# Side-chain swaps in a minibinder against a HigB family toxin

The target is a type II toxin-antitoxin system HigB family toxin from an Acidobacteriota bacterium, possibly a single domain of it.

Target sequence: MYTISRRKLREFWEKKENTGSTAVLDAWYKAMDGGEWRNISDLRETFPHADLVGRCTVFNVGGNKFRIIAYINFRTQRCYILHVLTHKENDREAWKKDCGC

Starting minibinder: QTVAQDIQDLIRAYRAGELTDAILVAKGEFVLHRIRRLARRDRREARRAARRLIRVARKLKRQSRGAVRRAAARLERRAKRLFRKVS

Co-folded model of the target and the binder:
């Protein structure tokens, strides 16, 4: 799926406080970019804990350390990375407004 | 999928009630990137795509409110700048 974009992950892991995230986020990117899925059930065969929240798909990466908030269009096979968050940032749930909830 | 189809996807997403400001920003940045890449090999087609993006962004701006309207206005300004660059 055309995953847009690796730059947003790189900006996150290049922050001093997030340097431990590089390997797991890049592995997620490569798996997401390299695959194709018809729907959320199909996606969950690769990402069992992918979760729908409004218009967004939420991925837990590195256990529960990091979260990726994405908008996925299965028809066009495009995945738009909206946010990359630590556990602490995720607890504020500010990102939910960007998903229509 | 062509650049024109990616621009059309903005309208489809709007009509489906799927656009938030964050989604519009992400889609807009991608389309701008696609037009810049296209300009390296087909400047006339890139100019046509930029003009189409201006029209779409203007339509979204007029039909939206709040954060979505502000994101559409920013996209319109960025599309106009890109159009002048590839003209």
């Amino acid at each position: 799926m055309y995953t847009i974009s690796r730059r947003k992950l790189r900006e996150f892991w290049e922050k001093k406080e997030n340097t431990g995230s590089t390997a797991v986020l890049d592995a997620w990117y490569k798996a997401m970019d390299g695959g194709e899925w018809r729907n959320i059930s199909d996606l969950r065969e690769t990402f069992p804990h992918a979760d729908l929240v409004g218009r967004c798909t939420v991925f837990n990466v590195g256990g529960n350390k990091f979260r990726i908030i994405a908008y996925i269009n299965f028809r066009t096979q495009r995945c738009y990375i909206l946010h990359v968050l630590t556990h602490k940032e995720n607890d504020r749930e500010a990102w939910k407004k960007d998903c229509g909830c | 999928q062509t650049v024109a189809q990616d621009i059309q996807d903005l309208i489809r997403a709007y009509r489906a009630g799927e656009l938030t400001d964050a989604i519009l920003v992400a889609k807009g940045e991608f389309v701008l990137h696609r037009i810049r890449r296209l300009a390296r090999r087909d400047r006339r087609e890139a100019r046509r795509a930029a003009r189409r993006l201006i029209r779409v962004a203007r339509k979204l701006k007029r039909q939206s409110r709040g954060a979505v309207r502000r994101a559409a206005a920013r996209l319109e300004r960025r599309a106009k700048r890109l159009f002048r660059k590839v003209s």

The structures and binding effects described here may be plausible, but all are computed rather than measured.

## Trial 1: Thr20 to Ile

Swapping binder Thr20 to Ile is predicted to be harmful relative to the starting design, which stays the reference (the best design so far). In the loop between the binder's first two helices, Thr20 rests against target Asp98 and hydrogen-bonds to its backbone. With Ile, the binder cannot be placed reliably. Ile has no hydroxyl, so losing that bond is a plausible cause.

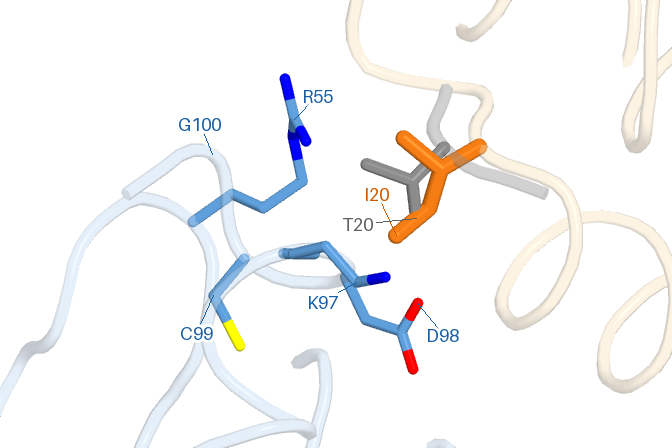
Thr20 to Ile, with the old side chain gray, the new one orange, and target residues, including Arg55 and Asp98, blue. The close-ups each come from a single predicted structure, whose polar contacts are dashed; the description keeps to bonds found in a majority of the models.

## Trial 2: Phe30 to His

Phe30 to His, in the binder's second helix, is favored by the calculation. Phe lies against target Tyr2, Ile4, Arg78 and Tyr80. His keeps all but Arg78, which binder Gln1 now touches. A smaller, more polar ring may suit this mix of hydrophobic and polar groups. His30 enters the reference.

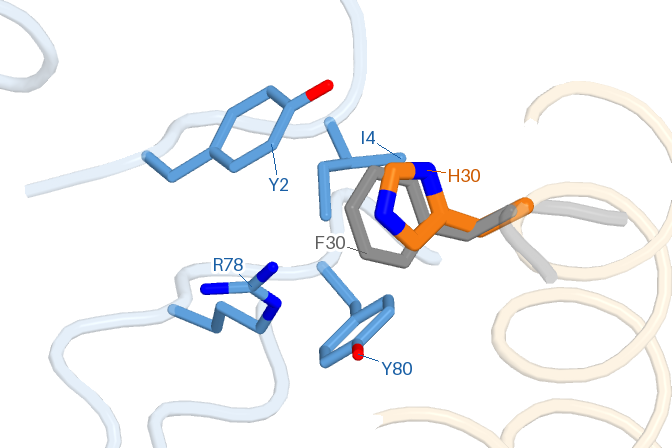
Phe30 to His among target Tyr2, Ile4, Arg78 and Tyr80.

## Trial 3: Gln1 to Lys, Asp6 to Thr, Gly17 to Tyr

Together, Gln1 to Lys, Asp6 to Thr and Gly17 to Tyr are predicted to be very harmful. In the reference, the binder's N-terminal Gln1 touches target Thr76 and Arg78, its first-helix Asp6 forms a salt bridge with that arginine, and its loop Gly17 makes a backbone hydrogen bond to target Arg55.

The variant has no dependable placement. Added positive charge near target Arg78, a lost salt bridge or a strained loop could each be responsible.

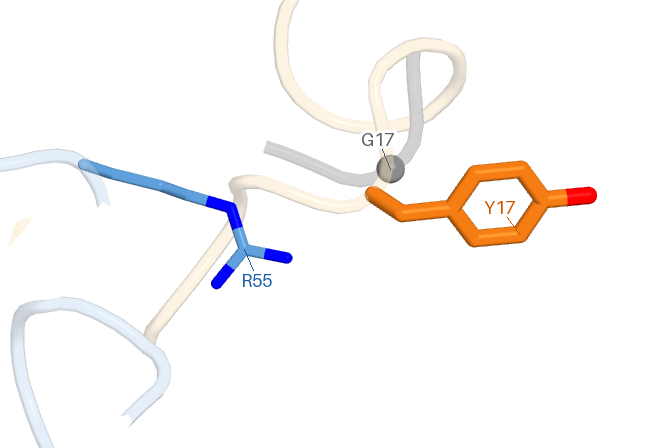
Gly17 to Tyr near target Arg55, with the variant overlaid on the reference pose.

## Trial 4: Asp9 to Thr, Ala22 to Val

The calculation strongly disfavors Asp9 to Thr combined with Ala22 to Val. From the binder's first helix, Asp9 hydrogen-bonds to target Asn73 and forms a salt bridge with target Arg75. Ala22, in the second helix, touches target Asp98. Thr removes a charge, and both new residues are beta-branched, which helices tolerate poorly. No convincing complex emerges, and the two effects cannot be separated.

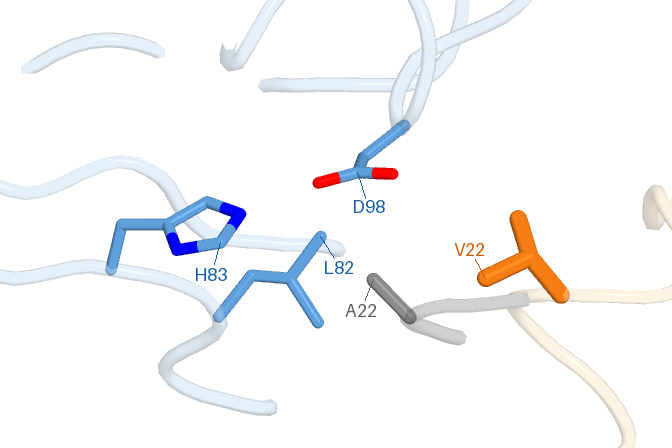
Ala22 to Val, overlaid on the reference pose beside target Leu82, His83 and Asp98.

## Trial 5: Asp6 to Asn

On its own, Asp6 to Asn is predicted to be very harmful. Asn is nearly the same size as Asp but neutral, so it cannot keep the salt bridge to target Arg78. The binder's position becomes uncertain after this small change, which suggests that the charge itself matters.

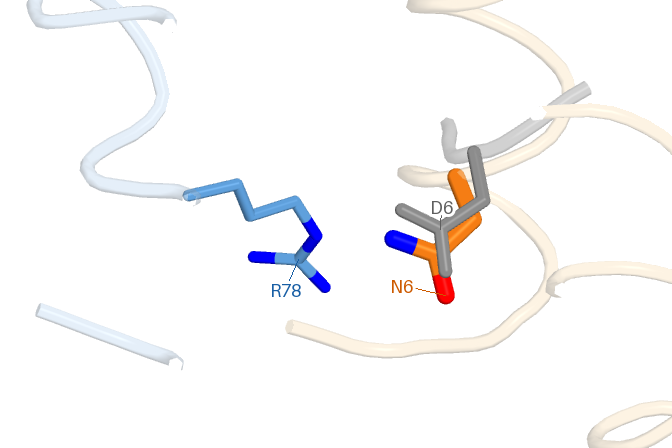
Asp6 to Asn beside target Arg78, overlaid on the reference pose.

## Trial 6: Glu18 to Asp

Shortening Glu18 to Asp in the binder's loop is strongly disfavored by the calculation. Glu lies along target Arg55 and hydrogen-bonds to target Tyr71, whereas the variant finds no clear binding mode. The charge is unchanged, so the likely problem is reach.

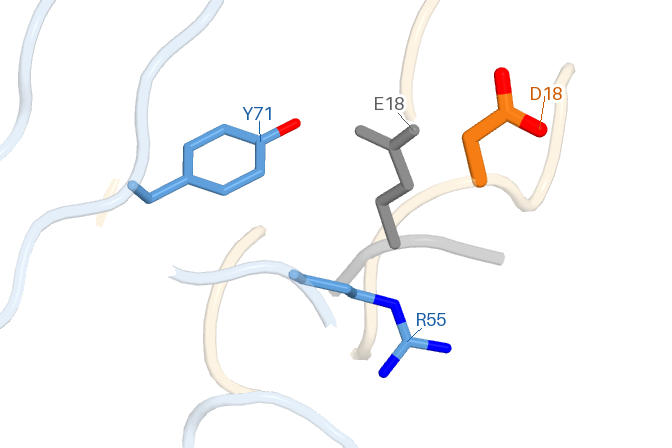
Glu18 to Asp near target Arg55 and Tyr71, overlaid on the reference pose.

## Trial 7: Ala13 to Asp, Glu18 to Ser, Ala26 to Ser

This trial combines Ala13 to Asp, Glu18 to Ser and Ala26 to Ser, and is predicted to be very harmful. Binder Ser18 still touches target Arg55 but lacks the bond to target Tyr71, which first-helix residue 13 only grazes, as before. In the second helix, Ala26 sits against target Tyr80, while Ser merely brushes that area.

Binder Thr20 also loses its bond to target Asp98, and binder Ile23 leaves target Arg55. New links, from binder Asp21 to target Lys97 and binder His30 to target Arg78, evidently do not compensate.

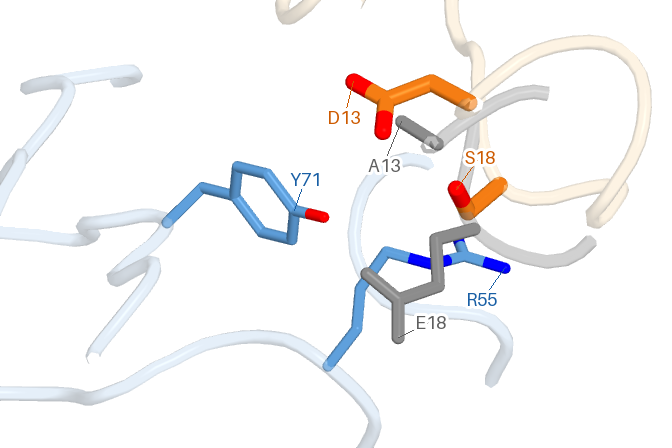
Glu18 to Ser and Ala13 to Asp, with target Arg55 and Tyr71.

## Trial 8: Glu18 to Tyr

Changing Glu18 to Tyr is heavily disfavored by the calculation. There is no trustworthy complex to inspect, but a rigid ring may not fit where flexible Glu meets target Arg55 and Tyr71.

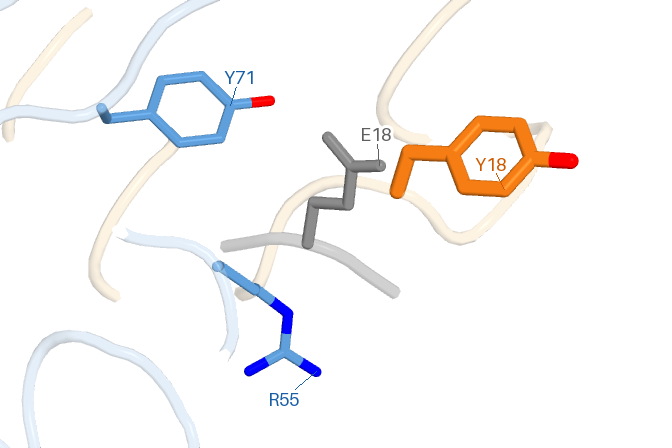
Glu18 to Tyr, overlaid on the reference pose next to target Arg55 and Tyr71.

## Trial 9: Gln1 to Met, Ala22 to Lys

Gln1 to Met with Ala22 to Lys is predicted to be helpful. Met keeps Gln's contacts with target Thr76 and Arg78. Lys still touches target Asp98 and also reaches target Leu82, though it brings a like charge near target Lys8. Meanwhile, binder Glu18 loses contact with target Arg55.

Lysine's long hydrocarbon stem and positive tip may suit a site with both a leucine and an aspartate, but neither swap is tested alone. Both join the reference.

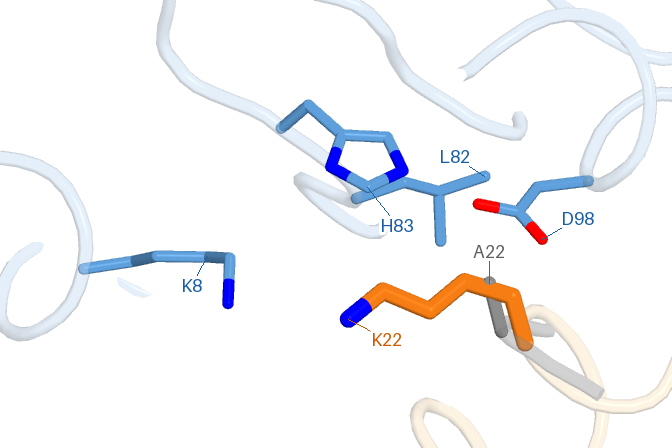
Ala22 to Lys among target Lys8, Leu82, His83 and Asp98.

## Trial 10: Glu18 to Asp, Arg34 to Gln

Pairing Glu18 to Asp with Arg34 to Gln is strongly disfavored by the calculation. Binder residue 18 trades its contact with target Tyr71 for a salt bridge to target Arg55. In the second helix, Gln34 removes a positive charge near target Arg78 and hydrogen-bonds to target Tyr2. These attractive new contacts do not explain the result, though leaving Tyr71 might, given how Asp18 fares alone.

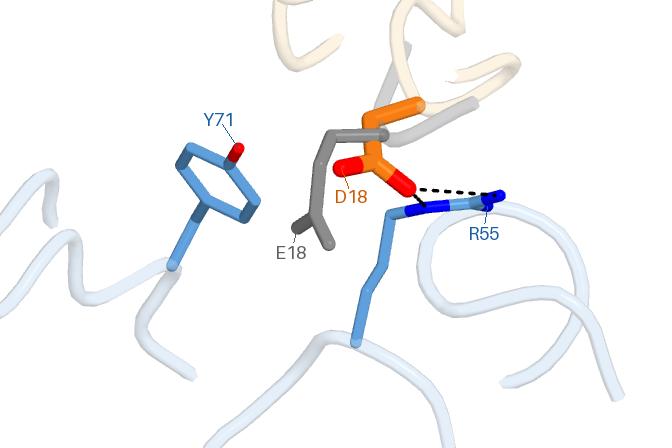
Glu18 to Asp, with target Arg55 and Tyr71.

## Trial 11: Glu18 to Trp

Glu18 to Trp is predicted to be very harmful. The reference Glu rests against target Tyr71, while the Trp variant has no well-defined place on the target. As with Tyr, the loop position probably cannot accommodate a bulky ring.

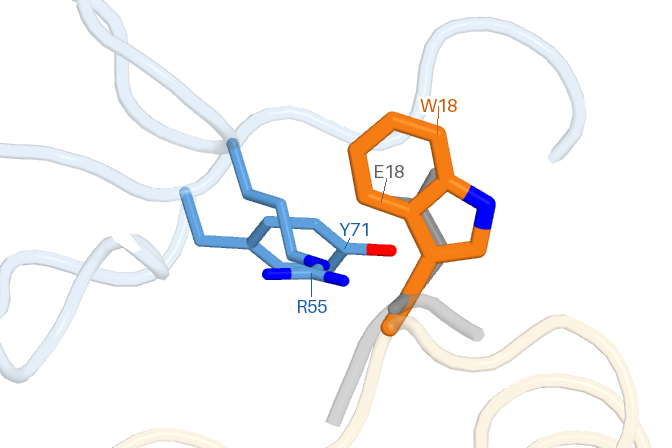
Glu18 to Trp beside target Arg55 and Tyr71.

## Trial 12: Arg12 to Lys, Gly17 to Ile

Arg12 to Lys plus Gly17 to Ile is heavily disfavored by the calculation. Arg12, in the binder's first helix, sits near the like-charged target Arg75, and Lys retains that charge. Gly17 bonds through its backbone to target Arg55, perhaps in a conformation that larger residues resist. That would fit trial 3 too, but both trials include other swaps and neither yields a reliable complex.

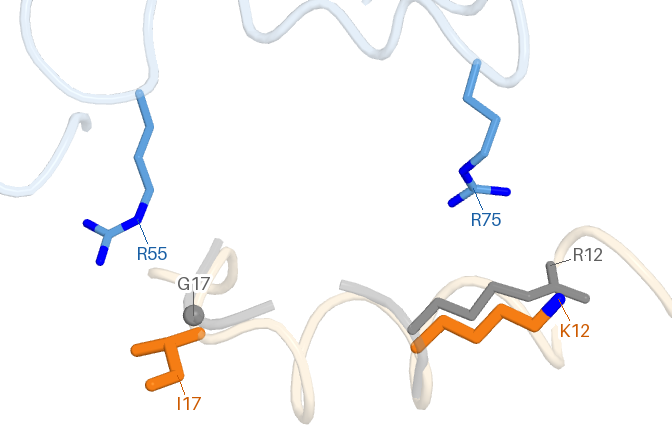
Gly17 to Ile and Arg12 to Lys, with target Arg55 and Arg75.

## Trial 13: Met1 to His, Lys27 to Ile, His30 to Arg

The set of Met1 to His, Lys27 to Ile and His30 to Arg is predicted to be very harmful. Binder residue 1 moves from target Thr76 and Arg78 to target Tyr2. In the second helix, Lys27 spans target Tyr71 and Tyr80, but Ile touches only the latter. Arg30 keeps target Tyr2 and Ile4, adding a hydrogen bond to the former, but leaves target Tyr80.

Thinner coverage of these tyrosines may outweigh binder Asp9's new polar links to target Thr76, Arg78 and Tyr80.

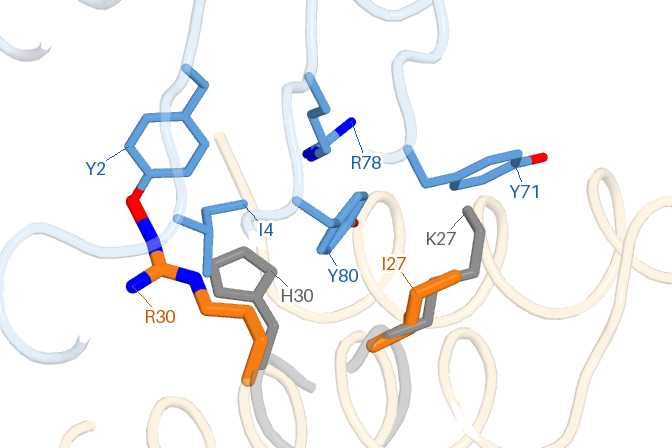
His30 to Arg and Lys27 to Ile, with target Tyr2, Ile4, Tyr71, Arg78 and Tyr80.

## Trial 14: Lys27 to Met

The calculation favors Lys27 to Met. Both side chains lie across target Tyr71 and Tyr80, but Met does so without a charge, which probably makes it cheaper to bury against the rings. Elsewhere, binder Met1 gains contact with target Tyr2, and binder Asp9 bonds to target Asn73 and touches target Arg78. Met27 is carried forward.

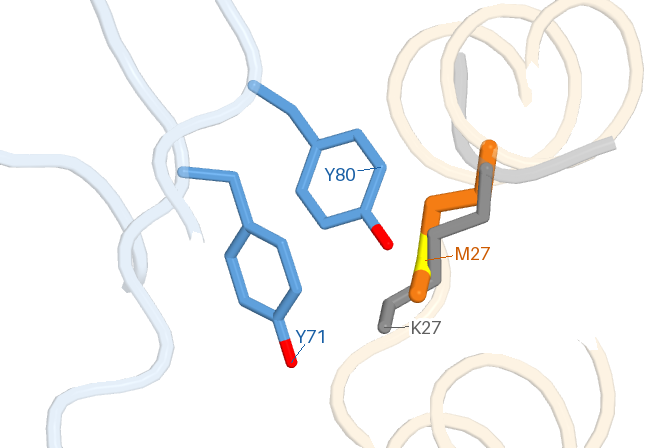
Lys27 to Met next to target Tyr71 and Tyr80.

## Trial 15: His30 to Val

Swapping His30 to Val is predicted to be very harmful. Val retains target Ile4 and Tyr80 but no longer reaches target Tyr2, which binder Arg34 now touches. Binder Arg12 also loses contact with target Asn73. Val seems too short to span the patch that His and Phe both cover.

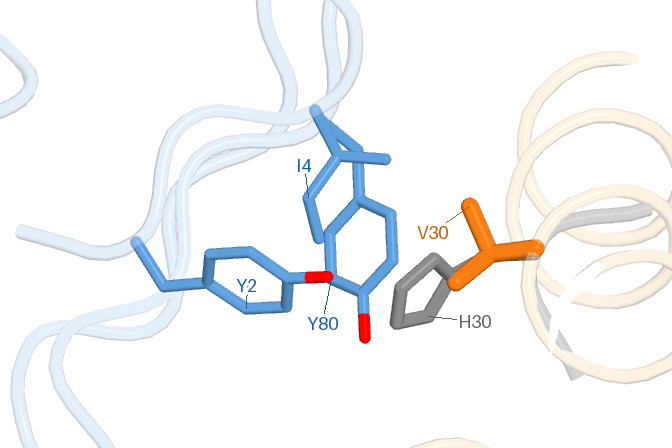
His30 to Val among target Tyr2, Ile4 and Tyr80.

## Trial 16: Glu18 to Gln

Glu18 to Gln is predicted to be harmless, with no clear gain, so the reference keeps Glu. Gln still lies against target Arg55 and Tyr71, though Glu's hydrogen bonds to them are gone. Binder Asp9 gains contacts with target Thr76 and Tyr80, and binder His30 bonds to target Tyr2, while binder Arg12 leaves target Tyr71 and Asn73.

Set beside Asp, Ser, Tyr and Trp, this suggests that length and shape matter more here than charge.

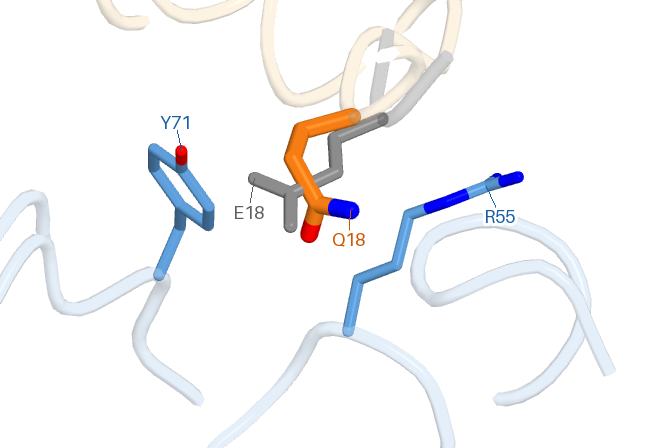
Glu18 to Gln beside target Arg55 and Tyr71.

## Trial 17: Met1 to Gln, Lys22 to Gln, Met27 to Leu

Made together, Met1 to Gln, Lys22 to Gln and Met27 to Leu are strongly disfavored by the calculation. Binder residue 1 shifts from target Tyr2 to Arg78. Gln22 removes the like charge near target Lys8 and keeps target His83 and Asp98, but loses target Leu82. Leu27 still covers target Tyr71 and Tyr80.

On the binder's first helix, Asp9 leaves target Asn73 and Arg78, and Arg12 loses its bond to target Tyr71. These scattered losses may add up, and no single swap can be blamed.

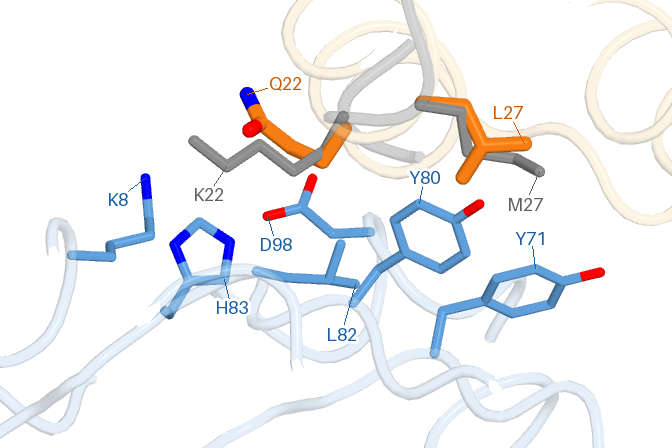
Lys22 to Gln and Met27 to Leu, with target Lys8, Tyr71, Tyr80, Leu82, His83 and Asp98.

## Trial 18: Met1 to Gln, Asp21 to Pro, Arg40 to Lys

Combining Met1 to Gln, Asp21 to Pro and Arg40 to Lys is predicted to be helpful. Binder Gln1 keeps contact with target Tyr2 and hydrogen-bonds to target Arg78, while binder His30 gains a bond to that tyrosine. Pro21 makes no lasting target contact, but it removes a negative charge near target Asp98 and may suit the start of the second helix. Residue 40, farther along that helix, has no consistent target contact either way. The credit cannot be divided, and all three swaps are kept.

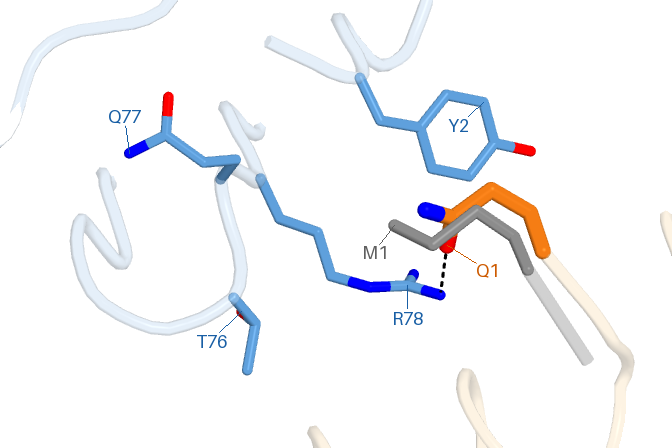
Met1 to Gln near target Tyr2, Thr76, Gln77 and Arg78.

## The resulting design

The best design overall comes from trial 18 and is strongly favored over the start by the calculation, with a confidently predicted interface. Its net swaps are Asp21 to Pro, Ala22 to Lys, Lys27 to Met, Phe30 to His and Arg40 to Lys.

Final sequence: QTVAQDIQDLIRAYRAGELTPKILVAMGEHVLHRIRRLAKRDRREARRAARRLIRVARKLKRQSRGAVRRAAARLERRAKRLFRKVS

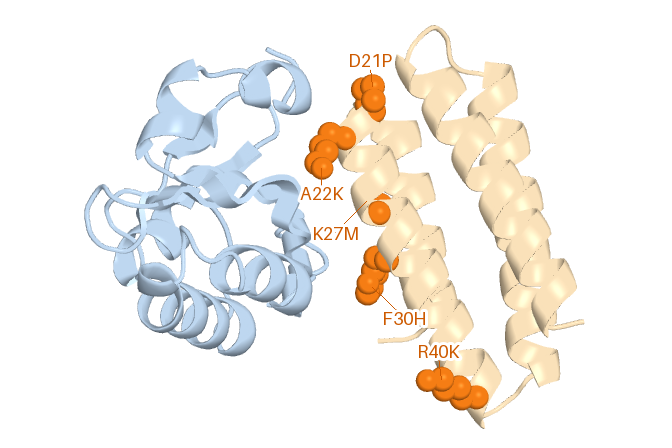
The whole final complex, with the target pale blue, the binder pale orange, and side chains that differ from the start as orange spheres.

## What this target wants from a binder

The predictions favor a second helix that covers the target's tyrosine-rich strands. Flexible, uncharged Met27 lies across target Tyr71 and Tyr80, and the compact, polar ring of His30 spans target Tyr2, Ile4 and Tyr80. Each is supported by a single swap. Binder Ile23 (never varied) and Lys22 (favored only in combination) extend that coverage to target Leu82.

Around this core, the predictions favor a negative charge at binder position 6, facing target Arg78, and probably Asp at position 9. In the binder's loop, they favor Thr20 for the backbone of target Asp98, a side chain as long as Glu or Gln at 18 for target Arg55 and Tyr71, and probably Gly at 17.

They argue against neutralizing binder Asp6, putting short or aromatic residues at 18, replacing Thr20 with a hydrophobe such as Ile, or using a side chain at 30 that covers only part of its patch.